Designing a minibinder against NirD

The target is the nitrite reductase small subunit NirD from Burkholderiales.

Target sequence: MSQAHHPETWTAICTLRDIVPNTGVCALVDRQQVAVFRIGRGEEVYAIANFDPNSQANVLSRGLVGSLGDRIVVASPIYKHHFDLRTGECLEAPEHSVTAYAARVYDGKVWVAASATTGAATPAGVEEELAA

Starting binder sequence: GLSMKDKLIIRFHKLLDRPAENDPKFTVKMQNRFSDIFYAYLERATDEEVDKVVEKLEATPNEELLEKMEEIMDAIQ

Modelled complex:
């Protein structure tokens, strides 16, 4: 894994109560759309890119949250591909994996770090190499 | 291929991209509220009715889009 060269910047995107349990919301973090999911009624949150390379649209926050084995996943609204909420891995098409971001609850708010936590599984350039 | 509803979902989310990138008044709450309203409308309206809503928003310039979305979402809610 490459080392980060920049300090992490955390952005408060909303209060925890703004996210209905077992759903996602979209936010802008450092001018990027990030899908943020709340799992259960507690403070368990995850963040991945909102862009679904398979459908070429920012739709992942509207996906259906679920479990596949010990993975917590979201199924995209269009093609139903499953993305691992911890890693951003696309289970059906690993070459179409997305960025995962650090997310946490602090002081009743959901915070997302602007820096990516995912390795280089998918090239940058969200619209170029990911045509369906 | 994609169904008409799938295409409408994609087009709607591309519309949300415009104020999300360009309008500082566009909040997480607004984006999520607009999505909830749109998805409910998609379930109860005909494809043609939804298409007309999406077309009207697509024709709206960026600087007017958030206000127009507010107006249209209130009308279809």
């Amino acid at each position: 894994m490459s080392q980060a060269h920049h300090p992490e910047t955390w952005t408060a995107i909303c209060t925890l109560r703004d996210i209905v349990p077992n759903t996602g919301v979209c936010a802008l973090v450092d001018r990027q759309q990030v899908a943020v999911f709340r799992i259960g009624r507690g403070e368990e949150v995850y963040a991945i890119a909102n862009f679904d390379p398979n459908s070429q649209a920012n739709v992942l926050s509207r996906g259906l949250v679920g479990s596949l084995g010990d993975r917590i996943v979201v199924a995209s609204p269009i093609y139903k591909h499953h993305f691992d909420l911890r890693t951003g891995e696309c289970l059906e098409a690993p070459e179409h994996s997305v960025t995962a971001y650090a997310a946490r609850v602090y002081d009743g708010k959901v915070w997302v770090a602007a820096s990516a936590t995912t390795g280089a599984a998918t090239p940058a350039g969200v619209e170029e190499e990911l045509a369906a | 291929g994609l169904s008409m509803k799938d295409k409408l979902i994609i087009r709607f989310h591309k519309l949300l991209d415009r104020p999300a990138e360009n309008d500082p008044k566009f909040t997480v709450k607004m984006q999520n509220r607009f999505s909830d309203i749109f998805y409910a409308y998609l379930e109860r309206a005909t494809d043609e009715e939804v298409d007309k809503v999406v077309e009207k928003l697509e024709a709206t310039p960026n600087e007017e889009l958030l206000e127009k979305m507010e107006e249209i979402m209130d009308a279809i809610q």

All structures and outcomes here come from computed predictions of the interface, not from measurements of binding.

Problem: Binder D17, in helix 1, hydrogen bonds to target Q33 and N58 and rests against N58. What does D17M do to the starting design?

Solution: It is predicted to be severely damaging. The model no longer places the binder reliably on the target. Methionine cannot reproduce the hydrogen bonds of a carboxylate, which probably leaves the two target amides without a suitable partner. D17 stays.

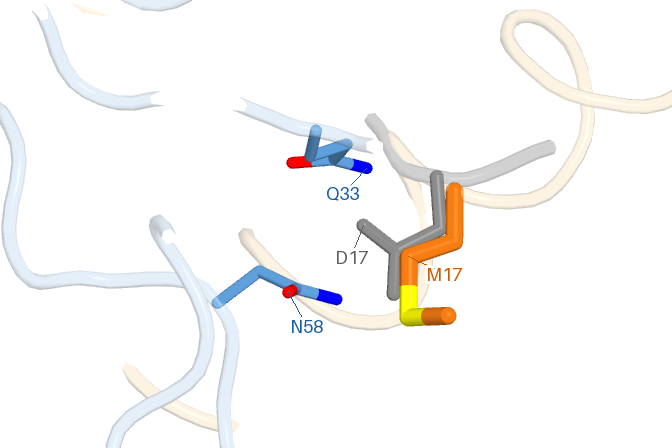
D17M is shown beside target Q33 and N58, with the old side chain gray, the new one orange and the target residues blue. The close-ups each come from a single predicted structure, whose polar contacts are dashed; the text goes by what most predictions agree on, which may be fewer bonds.

Problem: In helix 2, binder N32 lies against target V25 and hydrogen bonds to the backbone of C26. How does N32W fare?

Solution: This variant is predicted to be highly damaging and is dropped. No dependable binding arrangement emerges. A compact amide can approach the target backbone closely, whereas a bulky indole likely breaks that bond and crowds the site.

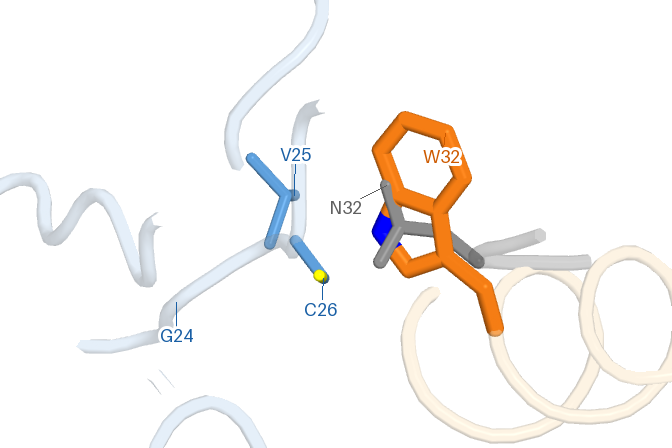
N32W is shown with target G24, V25 and C26.

Problem: Binder Q31, also in helix 2, touches target C26. What happens with Q31F?

Solution: The mutation is predicted to be advantageous, and this variant becomes the best design so far. F31 keeps the contact with target C26 and also reaches Q33. The broad ring probably covers this patch better than flexible, polar glutamine does.

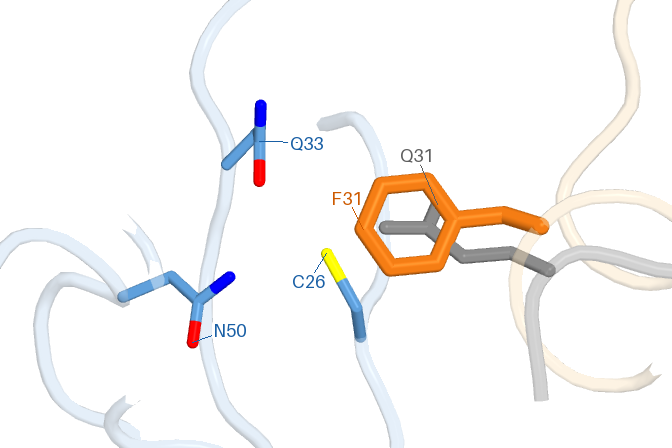
Q31F appears with target C26, Q33 and N50.

Problem: Binder I10 in helix 1 sits against target A57 and I78, while binder Y39 in helix 2 leans on target R62. What follows from combining I10V and Y39D?

Solution: The pair is predicted to be severely damaging and is discarded. The binder's placement becomes uncertain. Valine shortens a hydrophobic contact, and aspartate removes a ring, a loss that attraction to arginine may not repay. Either mutation could be responsible.

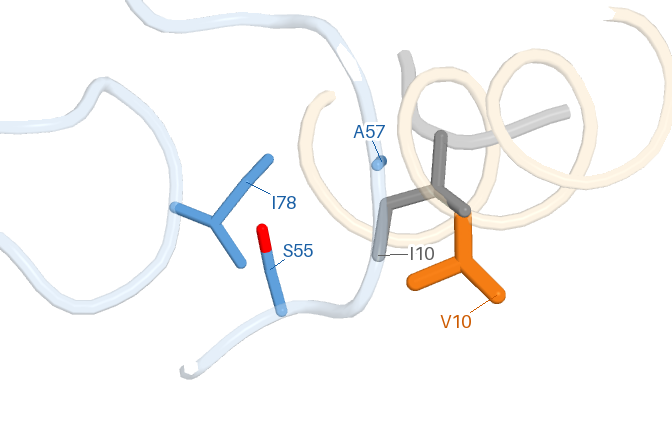
I10V is laid onto the earlier design's pose, beside target S55, A57 and I78.

Problem: Binder D6 in helix 1 contacts target I78, and binder R33 in helix 2 has no consistent target partner. How do D6P and R33K affect the design?

Solution: Together they are predicted to be very damaging, so neither is kept. P6 only grazes target I78, K33 has no regular contact, and binder L2 loses its packing against target Y79. Proline may distort the start of helix 1 and shift the preceding loop, though its effect is not separated from that of R33K.

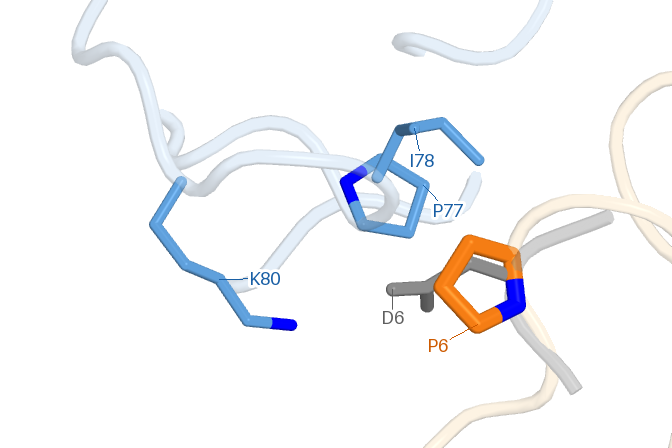
D6P is drawn near target P77, I78 and K80.

Problem: Binder L2, in the loop before helix 1, rests on target Y79. What is the effect of L2H?

Solution: L2H is predicted to be damaging, and leucine stays. H2 still touches target Y79 and even adds a hydrogen bond to it, so the contacts alone do not explain the result. Perhaps that bond fails to offset the cost of partly shielding a polar ring from water.

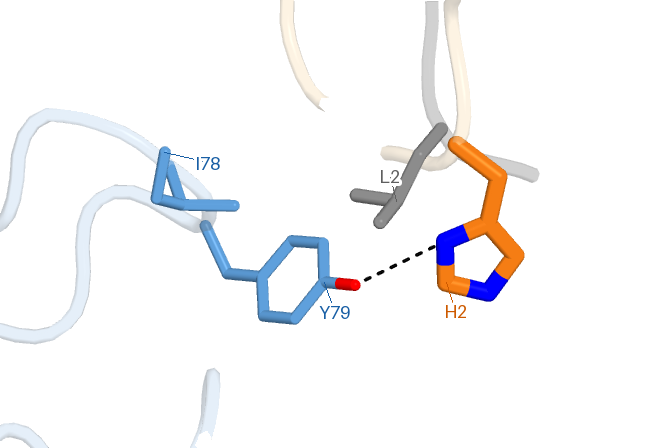
L2H is shown next to target I78 and Y79.

Problem: Binder D6 meets target I78 from helix 1, and binder F31 covers target C26 and Q33 from helix 2. What do D6S and F31D do together?

Solution: The variant is predicted to be strongly damaging and is set aside. It yields no trustworthy model of the complex. Exchanging the ring at position 31 for a short, charged group is a plausible cause, but serine at position 6 may contribute too.

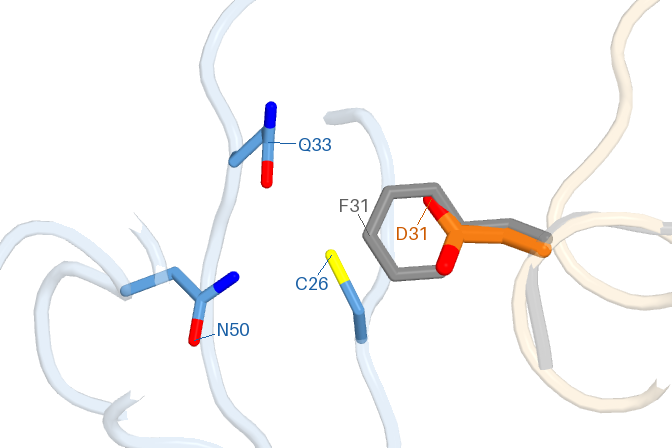
F31D is overlaid on the earlier design's pose, with target C26, Q33 and N50.

Problem: Binder I10 contacts target A57 and I78, and binder F31 contacts target C26 and Q33. How does the design respond to I10W with F31R?

Solution: This combination is predicted to be severely damaging, and the best design so far is unchanged. The binder has no well-defined position on the target. Tryptophan may be too large for the space isoleucine fills, while arginine puts a flexible, charged chain where a ring lay. The two effects cannot be told apart here.

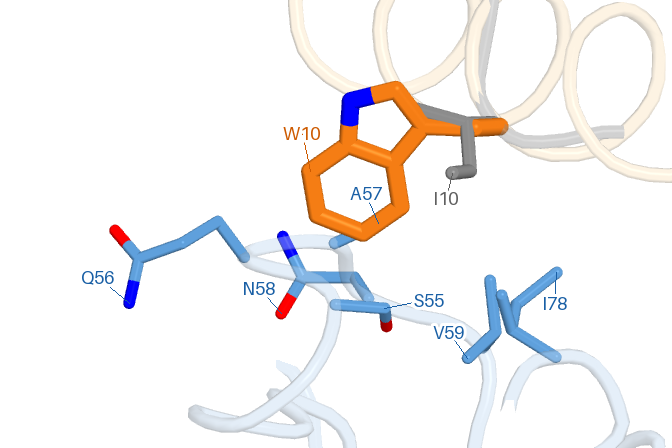
I10W is placed on the earlier design's pose, among target residues including A57, N58, V59 and I78.

Problem: Binder G1 begins the opening loop and makes no lasting contact with the target. What does G1S change?

Solution: It is predicted to be tolerated, with essentially no difference. S1 finds no steady partner either, which probably explains why the extra hydroxyl matters so little. The design keeps G1.

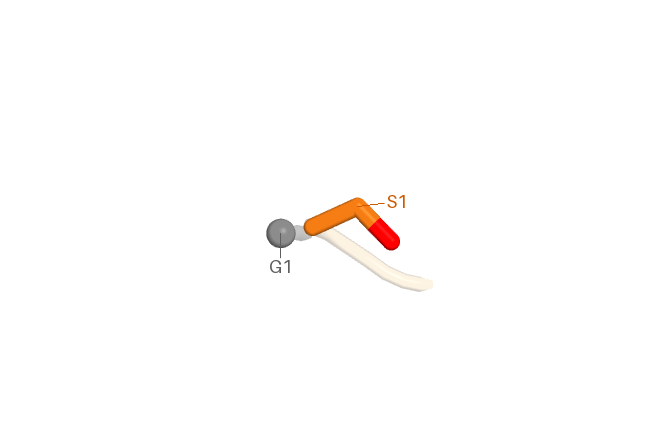
G1S is shown with no target residue close enough to draw.

Problem: Binder D17 hydrogen bonds to target Q33 and N58, and binder F26, in the loop before helix 2, just brushes target L28. What comes of D17N plus F26Y?

Solution: The two are predicted to be highly damaging and are not retained. The model cannot settle on a bound arrangement. Asparagine preserves the size of aspartate but removes its charge and turns an acceptor into a donor. Given D17M, position 17 is the likelier culprit, although the added hydroxyl at position 26 is not ruled out.

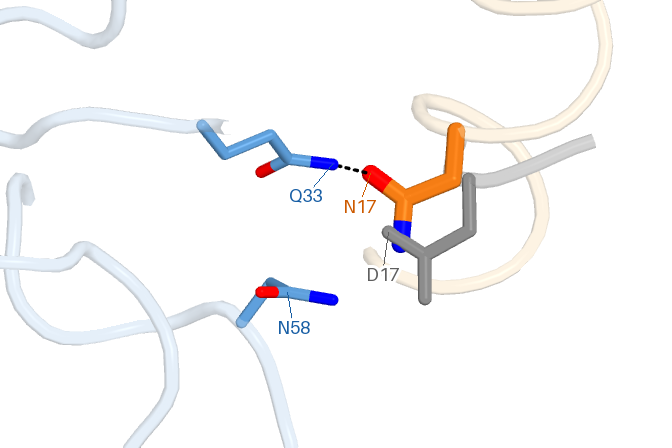
D17N appears beside target Q33 and N58.

Problem: Binder K14 in helix 1 hydrogen bonds to the backbone of target Q56, while binder T46 lies in a loop without a stable target contact. How do K14G and T46S fare?

Solution: This variant is predicted to be very damaging and is rejected. Neither new residue engages the target steadily, and binder F31 loses contact with target Q33. Glycine removes the lysine side chain and may loosen the helix, which seems more consequential than T46S, though neither is tested alone.

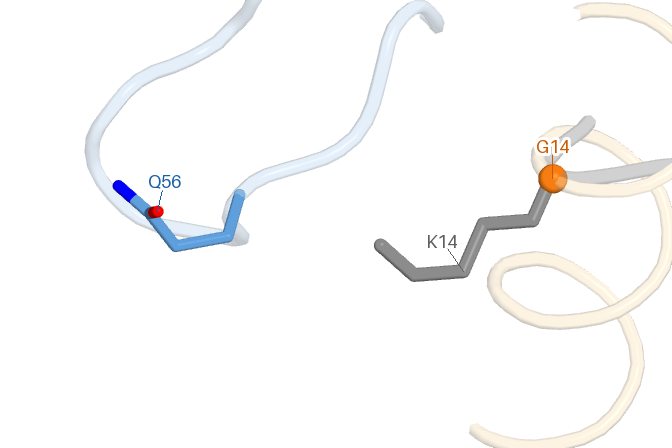
K14G is drawn with target Q56.

Problem: In helix 2, binder F31 lies on target C26 and Q33, and binder S35, one turn along, scarcely reaches target R62. What happens with F31W and S35A?

Solution: The pair is predicted to be advantageous, and both mutations join the best design so far. W31 contacts target C26 and R62, and A35 also settles against R62, although binder H13 stops packing against target N58. The larger indole and the methyl group may give the long arginine side chain a better surface to lie on, and alanine also favors helices. Neither mutation can be credited alone.

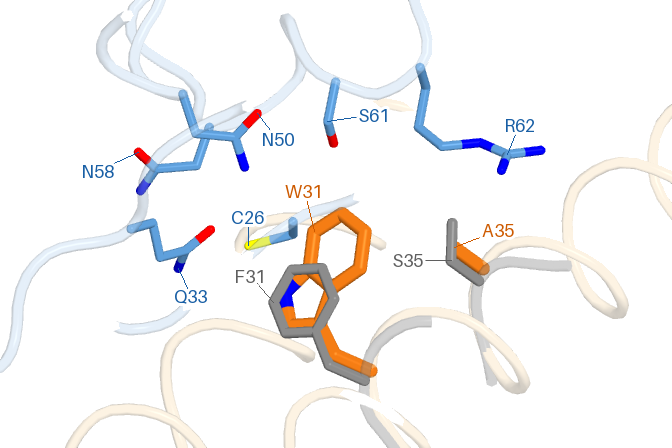
F31W and S35A are shown among target residues including C26, Q33, N58 and R62.

Problem: Binder N32 still touches target V25 and hydrogen bonds to the backbone of C26. What does N32V do?

Solution: The mutation is predicted to be severely damaging, so N32 remains. No reliable complex is obtained. Valine is much smaller than tryptophan, yet both fare badly, suggesting that the missing side-chain hydrogen bond matters beyond any crowding.

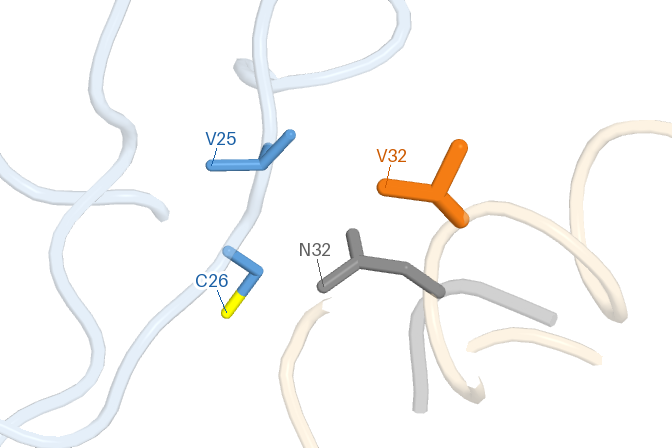
N32V appears with target V25 and C26.

Problem: Binder V28, early in helix 2, presses against target A27 and L28. How does V28S compare?

Solution: V28S is predicted to be advantageous and is carried into the best design so far. S28 hydrogen bonds to the backbone of target L28, and binder F26 now packs against that same leucine. The small hydroxyl probably satisfies an available backbone group while letting the neighboring loop come closer.

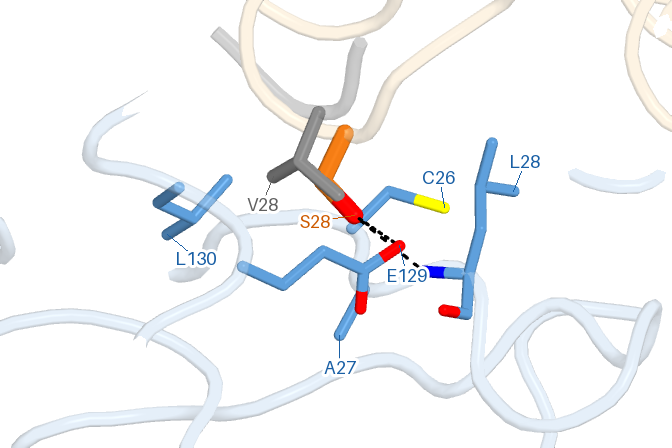
V28S is shown with target C26, A27, L28, E129 and L130.

Problem: In helix 1, binder K14 hydrogen bonds to the backbone of target Q56, and binder D17 to target Q33 and N58. What results from K14Y with D17N?

Solution: Their joint effect is predicted to be strongly damaging, and both are left behind. The binding geometry becomes uncertain, likely because neighboring polar contacts are disturbed at once. This fits a need for aspartate at position 17, but tyrosine at position 14 could also be harmful.

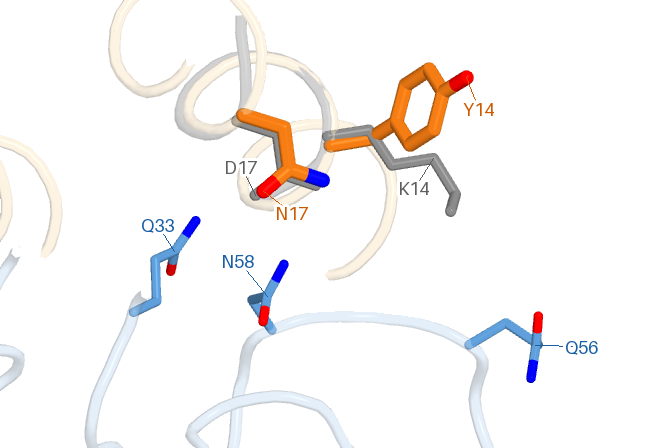
D17N and K14Y are laid onto the earlier design's pose, near target Q33, Q56 and N58.

Problem: Binder E21, at the end of helix 1, hydrogen bonds through its backbone to target R31. What is the effect of E21D?

Solution: The change is predicted to be tolerated, leaving the design about level. D21 makes the same backbone bond, which presumably depends little on side-chain length. E21 is kept.

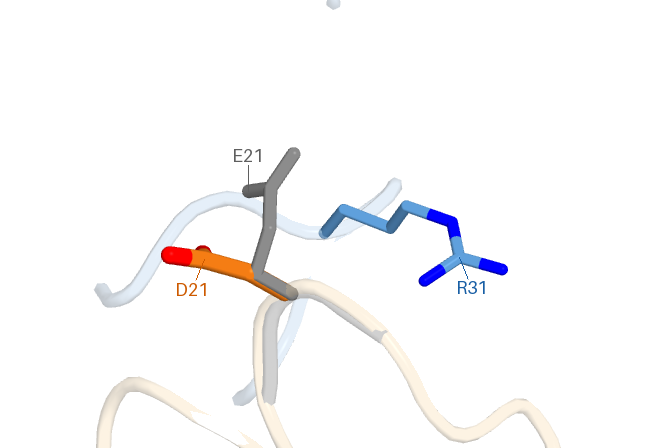
E21D is drawn beside target R31.

Problem: Binder Y39 in helix 2 rests against target R62. How does Y39H fare?

Solution: Histidine is predicted to be tolerated, with no clear gain or loss, so Y39 stays. H39 maintains the contact with target R62, and binder A20 picks up one with target L28. A smaller flat ring appears sufficient to support the arginine.

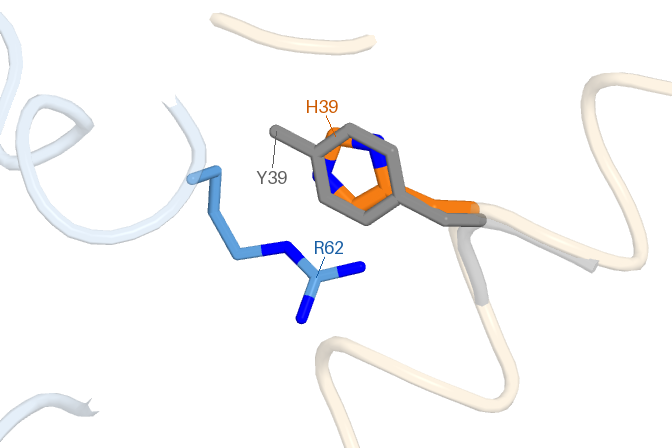
Y39H is shown next to target R62.

Problem: Binder A35 in helix 2 also touches target R62. What follows from A35V?

Solution: This variant is predicted to be tolerated, about even with the best design so far, which keeps A35. V35 still contacts target R62. Binder N32 gains backbone and side-chain hydrogen bonds to that arginine, while binder W31 loses its contact with it, so the changes may roughly cancel.

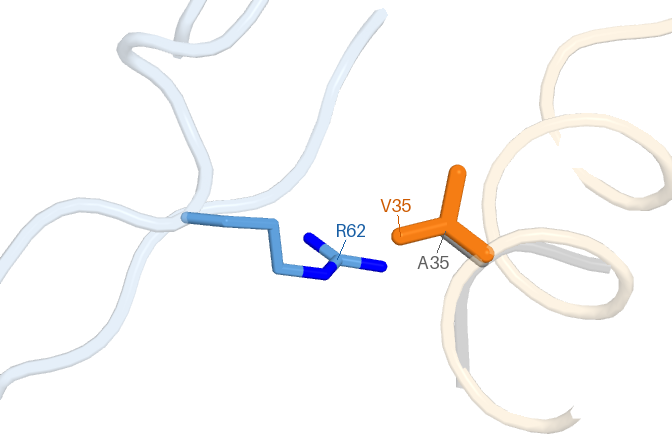
A35V appears alongside target R62.

The best design overall carries V28S, Q31W (by way of Q31F) and S35A, which together are predicted to be highly advantageous relative to the start. Its interface is modelled with confidence.

Final binder sequence: GLSMKDKLIIRFHKLLDRPAENDPKFTSKMWNRFADIFYAYLERATDEEVDKVVEKLEATPNEELLEKMEEIMDAIQ

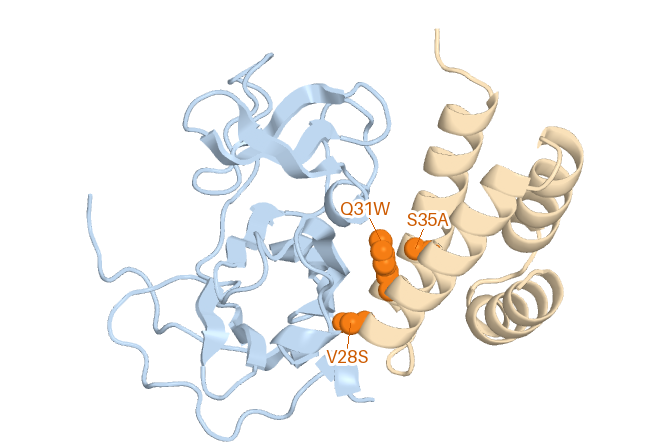
The whole final complex is shown with the target pale blue, the binder pale orange and the side chains that differ from the start as orange spheres.

The predictions favor a binder with short, well-placed polar side chains: aspartate at position 17 for target Q33 and N58, asparagine at 32 for the backbone of target C26, and serine at 28 for the backbone of target L28. Binder H13 and K14 add hydrogen bonds to the backbones of target N58 and Q56, respectively.

Around these, the predictions favor a large aromatic at binder position 31, where tryptophan in the final model lies against target C26 and R62 and hydrogen bonds to Q33. Target R62 is also met by a small nonpolar binder residue at 35, a ring at 39 and a salt bridge from D36, which is never varied. Hydrophobic binder residues cover other patches, with L2 on target Y79, I9 and I10 on target I78, and F26 on target L28.

The clearest things to avoid, by these predictions, are nonpolar replacements at binder positions 17 and 32 and, less severely, histidine at 2. Asparagine at 17, a charge at 31, resizing I10, and proline or glycine in helix 1 also look unfavorable, though that evidence comes only from paired mutations. Conservative changes at binder positions 1 and 21 are expected to make little difference.